Designing a minibinder against a bilaterian ferroxidase

Target ferroxidase (possibly a single domain): MGGVFTGTAHCCVRCVRYHDPVVVDVTPREPLSPATYEAVCEETLESLCSALEELLETAASQPGVDVELSNGVLTVKLGEAGTYVINKQSPNQQIWLSSPVSGPKRYDFVDDGWVYRRDGLQLHELLSRELSQLLGTSVDLSSCSHTGS

Starting binder: QDEDEDEEMEEMVEEFMEMFRELIEQLKKADKSDYEKKKKLKEMLILMYQQFMKFMRKYKKKQQ

This is the structural model for those sequences.
Amino acid sequence: MGGVFTGTAHCCVRCVRYHDPVVVDVTPREPLSPATYEAVCEETLESLCSALEELLETAASQPGVDVELSNGVLTVKLGEAGTYVINKQSPNQQIWLSSPVSGPKRYDFVDDGWVYRRDGLQLHELLSRELSQLLGTSVDLSSCSHTGS
Amino acid sequence: QDEDEDEEMEEMVEEFMEMFRELIEQLKKADKSDYEKKKKLKEMLILMYQQFMKFMRKYKKKQQ
């Protein structure tokens, strides 16, 4: 007897049609339990904070550079390049980003990653790309939690 | 090409406005005794407003 959970993944968020469709995962996401949302969100922010603290110790030494996670708000100050704000939004079960480069994005938790539905990019993909550009070095966030890979 | 940039700016403004609306609703619903939650929400509003103003200044320069 397999350990099959009835209804688990029944409305999977990554269902893909087999014809050449514009593949939009329009299946309504089943809400996470509040406890599950808090856990995945906290793990995401904590692992990002740890990775960015390590990165900024080795890649940047400029004044005004700081990484802080407090009360579900991750603030990444990059001096003149600006400040990233990445924070939990429990009422919507989202993570919000305010990027000094690309502006605001609201991410939904889909397939173990945080996805912005307007462009399909994941949070960690956008951060790796923008931080690599800003810092002039390759930024690898693949060891972070919940990267969707 | 200029049309694509205007559409992106409209989407960013819309996203900022939704974020402001959500934060204001959360602030309205916060328990009066939950001072730390209210303080956090107000600080987040200030941060979002600062980011919004930076993008609005950048957009106005492009329109010139």

All structures and binding effects here are model predictions, and experiments might show something different.

1. What is the expected affinity change for the M48Y variant? An increase. Met48, on the binder's second helix, lies against the target's Val85 and Ser98. Tyr48 keeps both, reaches Trp96 and Leu97, and packs against and hydrogen-bonds to Asn87. A broad ring with a polar tip seems to suit these partly greasy, partly polar strands. M48Y is carried forward as the running best.

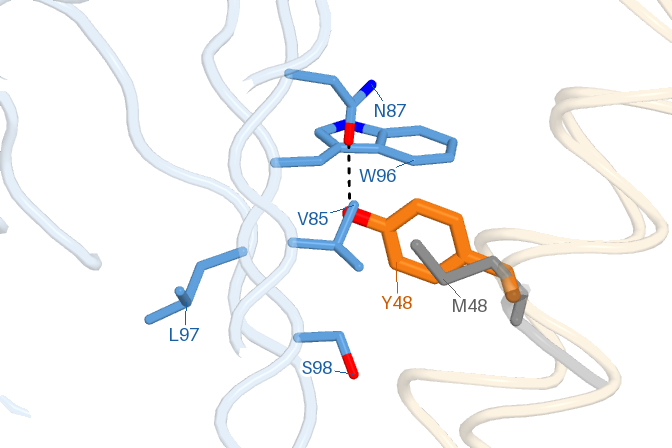
M48Y beside target Val85, Asn87 and Trp96 to Ser98, with the old side chain gray, the new one orange and target residues blue. Each close-up shows one of several predicted models, with close polar atoms joined by dashes; the text follows the consensus of the predictions, so the two can differ.

2. Do F16M and M19S together make the binder bind better? No, predicted binding is far worse. Both sit on the first helix. Phe16 rests on the target's Pro104, which Met16 only grazes. Met19 spans the target's Trp96, Pro104, Lys105 and Arg106, whereas little Ser19 reaches only Trp96. Thinner coverage of this patch may be the cost, though neither swap is tested alone.

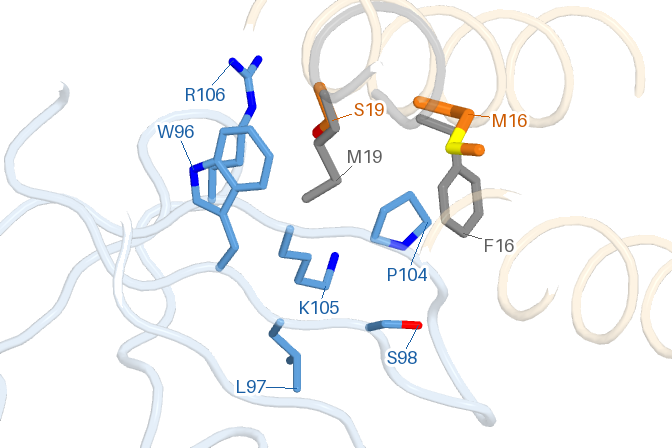
F16M and M19S near target Trp96, Pro104, Lys105 and Arg106.

3. Can E14Q and Y48L be made without losing binding? No, a large drop is predicted. Neutral Gln14 gives up the salt bridge from Glu14 to the target's Arg118. Leu48 lacks tyrosine's reach and hydroxyl, losing the bond to the target's Asn87 and scarcely meeting Ser98. Binder Gln51 also loses its bond to the Ser98 side chain. The drop cannot be pinned on any one loss.

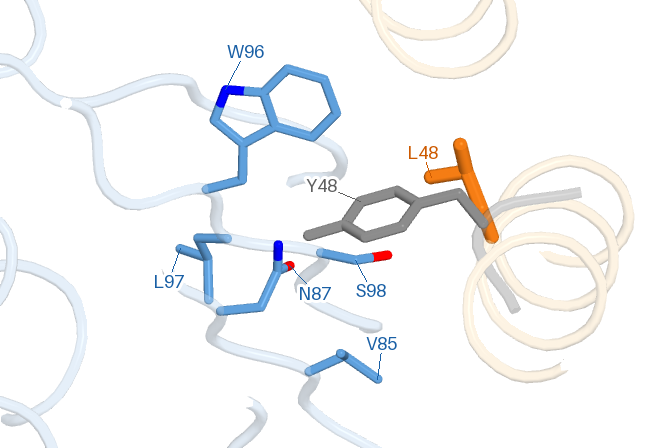
Y48L facing target Val85, Asn87, Trp96 and Ser98.

4. Is it fair to claim that M12K with Q51N beats the running best? Yes, it is predicted to bind better. On the first helix, Met12 packs against the target's Pro104, while Lys12 hydrogen-bonds to that residue's backbone. On the second, the shorter Asn51 keeps glutamine's bonds to target Thr83 and Ser98, adds one to the Ser98 backbone, and nestles against Ser99 and Pro100. The binder also shifts, bringing its Lys40 into a salt bridge with target Glu68. A snugger polar fit may explain the gain, and both swaps are kept.

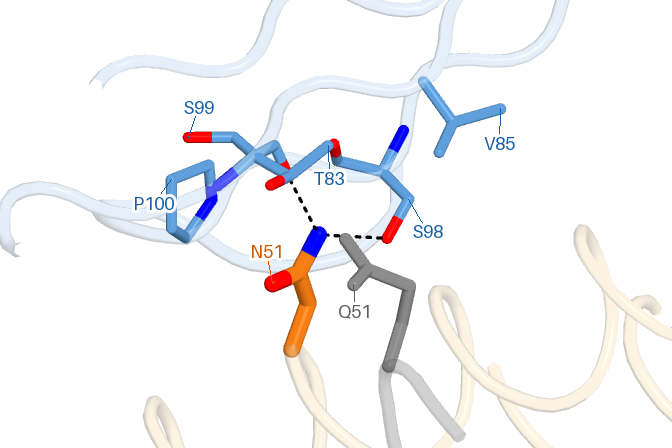
Q51N among target Thr83, Val85, Ser98, Ser99 and Pro100.

5. Is the variant with K40I and N51Q predicted to be the better binder? No, it is predicted to be far worse. Ile40, on the second helix, loses lysine's contacts with the target's Glu68 and Val73. Restoring glutamine at 51 trades the bonds to target Thr83 and Ser98 for a touch on Gly103, and the binder moves. The longer amide may fit this niche poorly, though the second swap clouds the comparison.

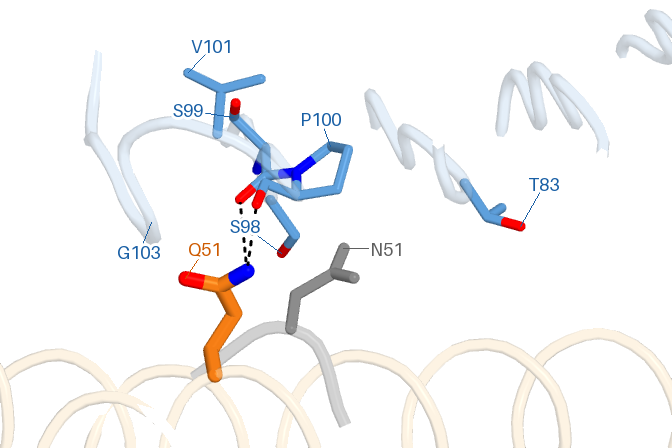
N51Q near target Thr83, Ser98, Pro100 and Gly103.

6. How is affinity expected to change with F16Y? It falls. Tyr16 still lies on the target's Pro104, and its added hydroxyl bonds to Ser98. But the binder shifts, and its Lys12 and Glu15 lose hydrogen bonds to target Pro104 and Tyr116. The new bond apparently does not repay the rearrangement.

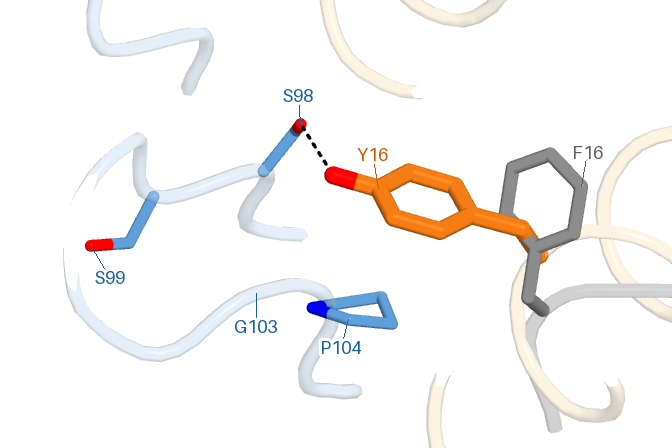
F16Y beside target Ser98, Gly103 and Pro104.

7. Does combining K29N with F55Q improve binding? Yes, predicted binding goes up. Position 29, on the first helix, makes no lasting target contact before or after. Phe55, on the second, leans on Ser102 and Gly103 in a target loop. Gln55 keeps that packing and adds hydrogen bonds to the backbone of Pro100 and Val101, which a phenyl ring cannot offer. That makes F55Q the likelier contributor, although it is not isolated. Both swaps join the running best.

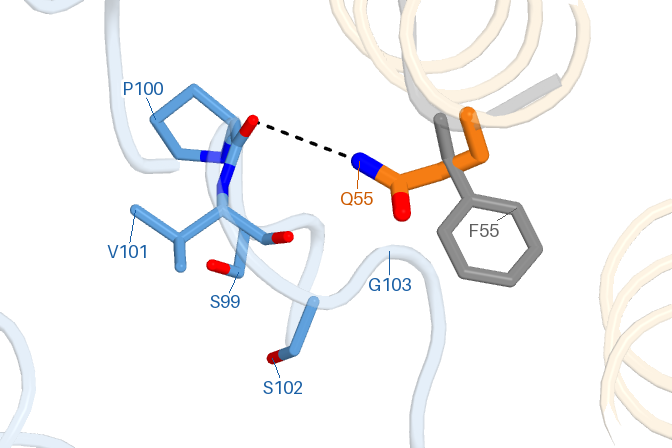
F55Q along the target loop from Ser99 to Gly103.

8. Is it safe for binding to introduce Y48E and Q55H? No, modelled binding falls sharply. Glu48 bonds to the target's Ser98 but abandons tyrosine's contacts with Val85, Asn87 and Leu97, placing a charge by a partly greasy surface. His55 keeps glutamine's bond to the target's Val101 backbone but misses Pro100, perhaps because its ring is less adaptable. Either swap could contribute.

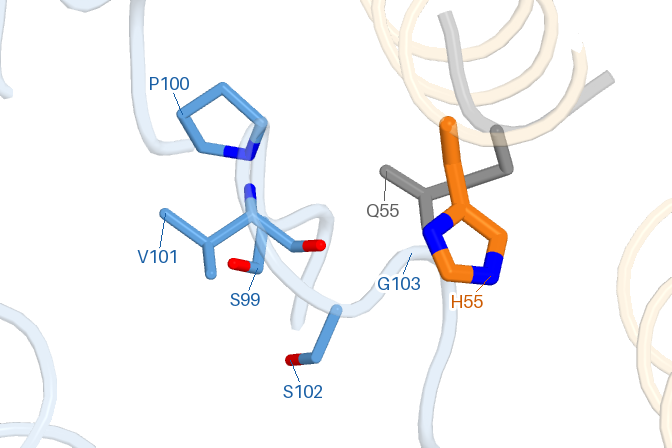
Q55H beside target Pro100, Val101, Ser102 and Gly103.

9. Suppose someone claims that L23K with K40L binds better than the running best: do the predictions agree? No, they put it about equal. Lys23, on the first helix, packs on the target's Trp96 as leucine does, and its amine adds a bond to Gln89. Leu40 stays on the target's Val73 but cannot pair with Glu68. The changes may offset each other, or both may matter little. Neither is kept.

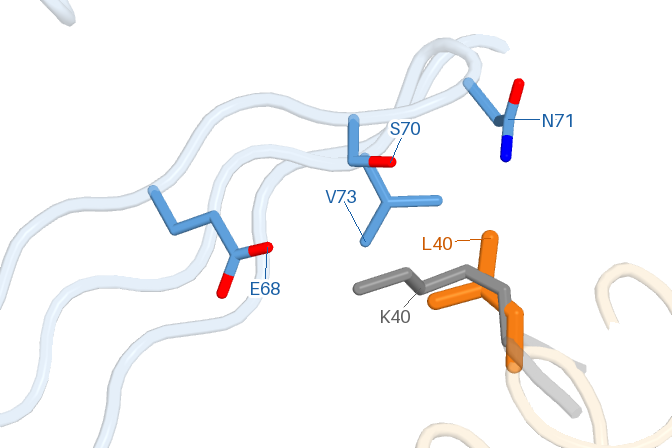
K40L near target Glu68, Ser70, Asn71 and Val73.

10. Is the M19D and K58L variant predicted to come out ahead? No, it is comparable. Asp19 gives up methionine's packing on the target's Pro104 but still meets Trp96 and forms a salt bridge with Arg106, replacing those from binder Glu15 and Glu18. Leu58, late in the second helix, loses lysine's bond to the target's Val101 backbone. Charge pairing may make up for lost packing at 19. The running best stands.

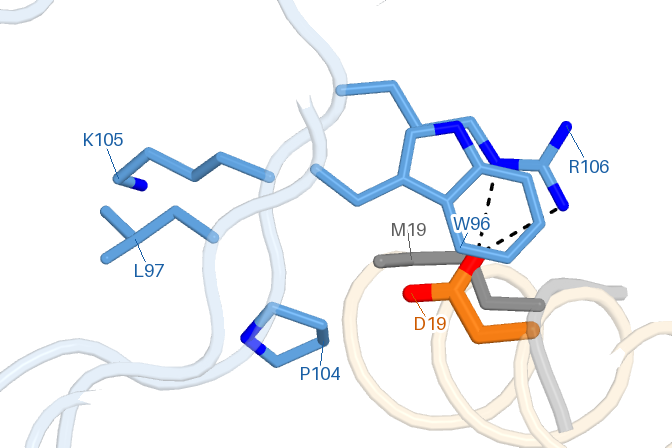
M19D near target Trp96, Pro104 and Arg106.

11. What affinity change is expected from F16W with E18K? A large decrease. Phe16 now only brushes the target's Pro104, while bulky Trp16 presses on Ser98, Gly103 and Pro104. On the same helix, Lys18 replaces a salt bridge to the target's Arg106 with like charges side by side. Repulsion is a plausible cause, and crowding by tryptophan may add to it.

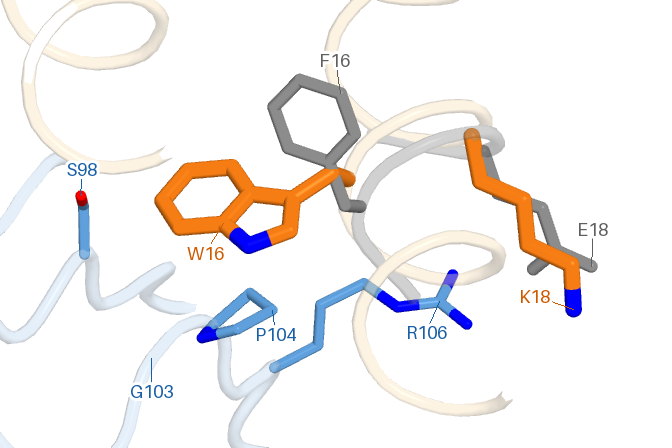
F16W and E18K by target Ser98, Gly103, Pro104 and Arg106.

12. Do E11R and Q26W help the binder hold the target? No, it is predicted to bind worse. Glu11, early in the first helix, pairs with the target's Arg118. Arg11 puts a positive charge there instead, and binder Glu14 loses its bridge too. Farther along, Trp26 packs against the target's Gln89 but forfeits glutamine's hydrogen bond. Both swaps spoil a polar match, so either may be responsible.

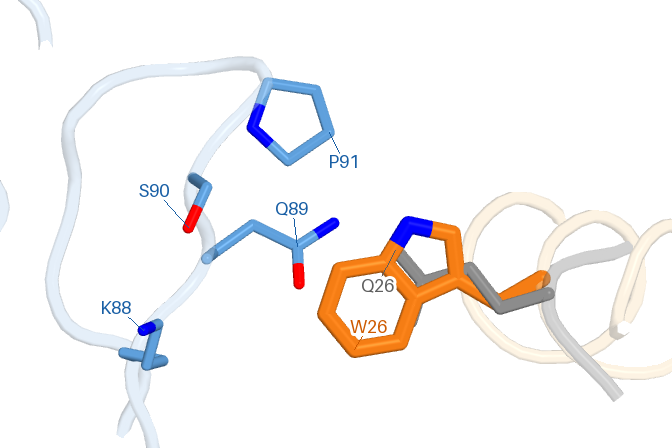
Q26W beside target Lys88, Gln89, Ser90 and Pro91.

13. Could K40Y and Y48T go in at no cost to binding? No, the predicted loss is large. Tyr40 leaves the target's Glu68 and Val73 to lie on Asn71. Short Thr48 hardly reaches the target's Ser98 and loses tyrosine's hold on Val85, Asn87 and Leu97, while binder Met44 comes off Val85. Weaker coverage of the strands may be the cause, with each swap's share unknown.

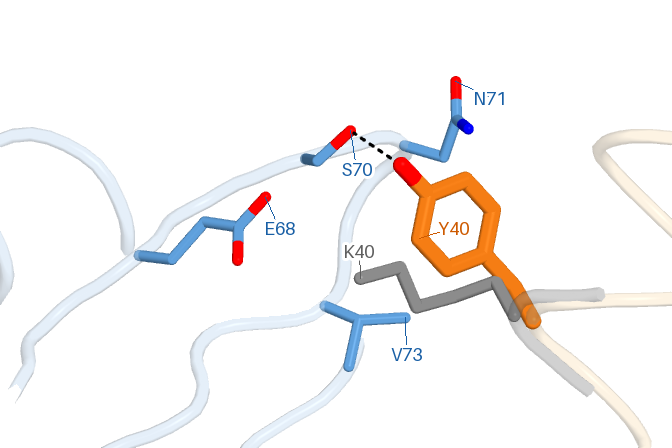
K40Y near target Glu68, Asn71 and Val73.

14. Would it be fair to call E14S with K54E an improvement on the running best? No, predicted binding is about equal. Ser14 drops the salt bridge to the target's Arg118. On the second helix, Glu54 loses lysine's bond to the target's Ala81 backbone and most of its contact with Pro100. These links appear dispensable, perhaps in part because binder Glu11 and Glu15 still pair with Arg118. Neither swap is adopted.

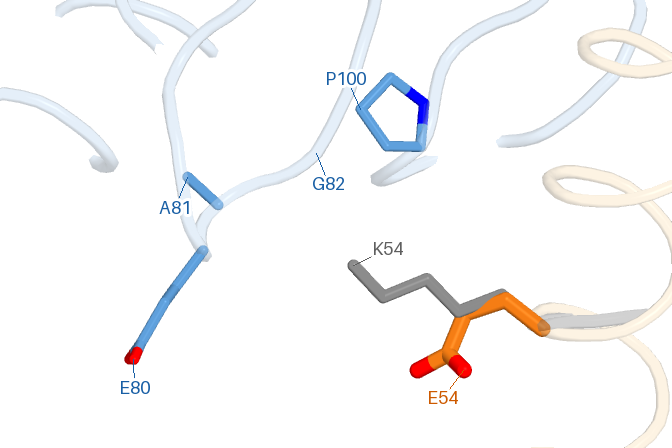
K54E near target Glu80, Ala81, Gly82 and Pro100.

15. Is the variant with E22L and Y48L predicted to bind better? No, about the same. Leu22, on the first helix, rests on the target's Trp96 as glutamate does. Leu48 again loses the bond to target Asn87 and only skims Ser98 and Pro104. The contacts do not explain why this pair is tolerated when variant 3 is not. Leucine may suit Trp96 well enough to compensate, or the swaps adopted since may make Tyr48 less necessary. The running best is unchanged.

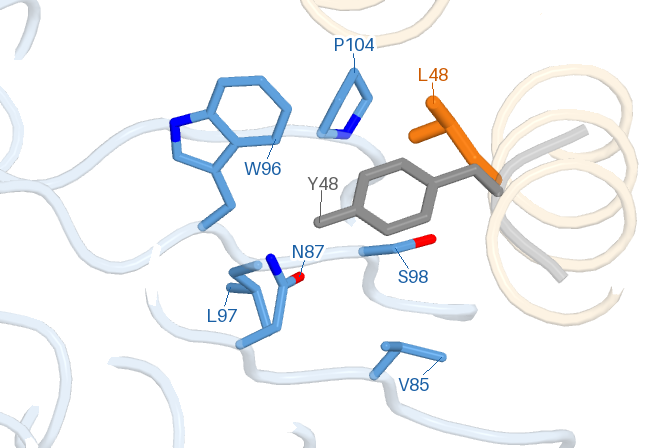
Y48L near target Val85, Asn87, Ser98 and Pro104.

16. What is the expected effect of K40T on affinity? None to speak of. Thr40 loses the salt bridge to the target's Glu68, stays on Val73, and hydrogen-bonds to Asn71. This lone swap suggests that the bridge is replaceable. With no gain, Lys40 stays.

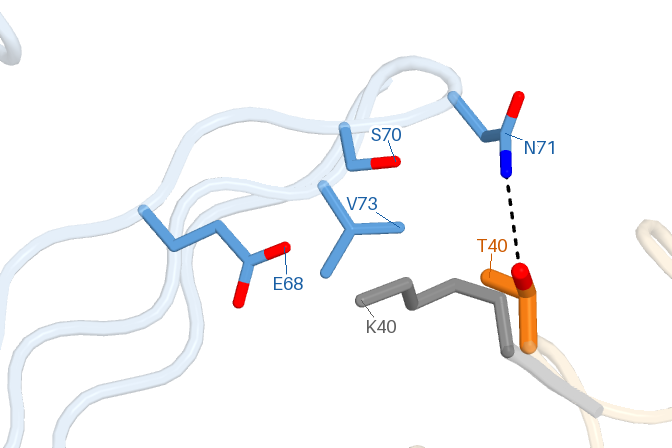
K40T beside target Glu68, Asn71 and Val73.

17. Does pairing L23K with K58T strengthen binding? No, predicted binding holds level. Lys23 again keeps leucine's contact with the target's Trp96 and adds a bond to Gln89, while Thr58 loses lysine's bond to the Val101 backbone. Together with variants 9 and 10, this suggests some freedom at both positions. Neither swap is carried forward.

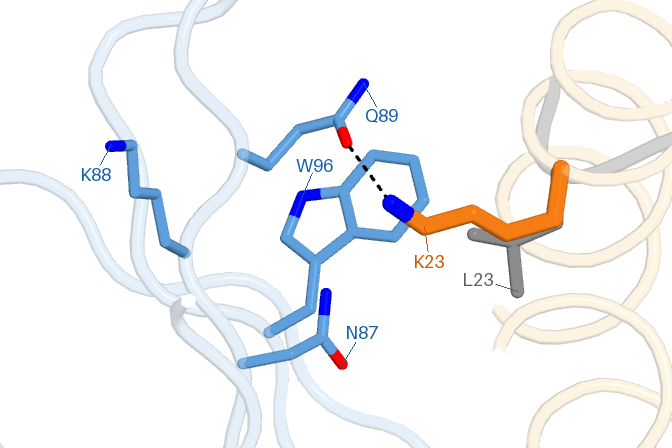
L23K near target Asn87, Gln89 and Trp96.

18. Can N51S and K58Y be introduced without sacrificing binding? No, a steep drop is predicted. Ser51 still bonds to the target's Ser98 side chain but loses asparagine's backbone bonds to Thr83 and Ser98 and its packing on Ser99 and Pro100. Tyr58 loses the bond to target Val101. Since variants 10 and 17 tolerate that loss, the shortened side chain at 51 is the likelier cause.

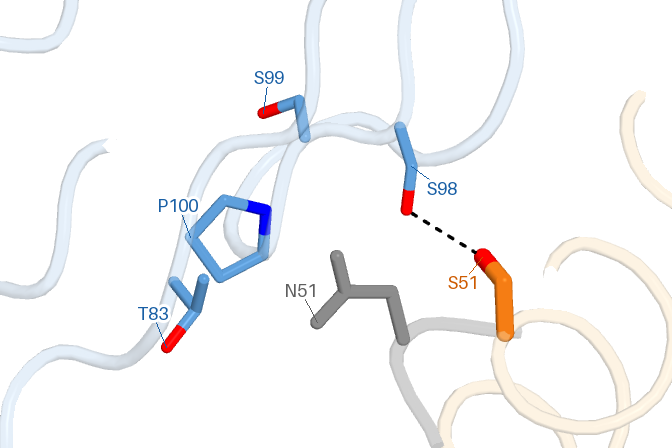
N51S among target Thr83, Ser98, Ser99 and Pro100.

The best design overall is variant 7, carrying M12K, K29N, M48Y, Q51N and F55Q. It is predicted to bind far better than the starting binder, with a confidently modelled interface.

Final binder: QDEDEDEEMEEKVEEFMEMFRELIEQLKNADKSDYEKKKKLKEMLILYYQNFMKQMRKYKKKQQ

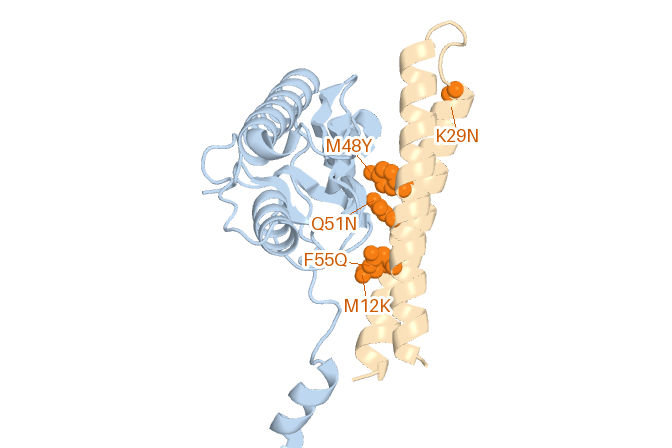
The final complex, with the target pale blue, the binder pale orange and side chains that differ from the start as orange spheres.

The predictions favor a second helix that combines packing with well-placed hydrogen bonds. Binder Met44, Leu47 and Tyr48 cover the strands around target Val85, with tyrosine also bonding to Asn87. Asn51 offers a short amide to target Thr83 and Ser98, and Gln55 a longer one to the backbone of Pro100 and Val101. On the first helix, the predictions favor acidic residues at 11, 15 and 18 facing target Arg106 and Arg118, phenylalanine at 16, and side chains at 19, 22 and 23 that rest on Trp96. Binder positions 14, 23, 40, 54 and 58 tolerate at least some change.

The predictions argue against tyrosine at 16. Judging from paired swaps, they also disfavor positive charges facing the target's arginines, tryptophan at 16, serine at 19, and glutamine or serine at 51. Replacing Tyr48 with something smaller usually accompanies a large predicted loss, the exception being leucine paired with E22L.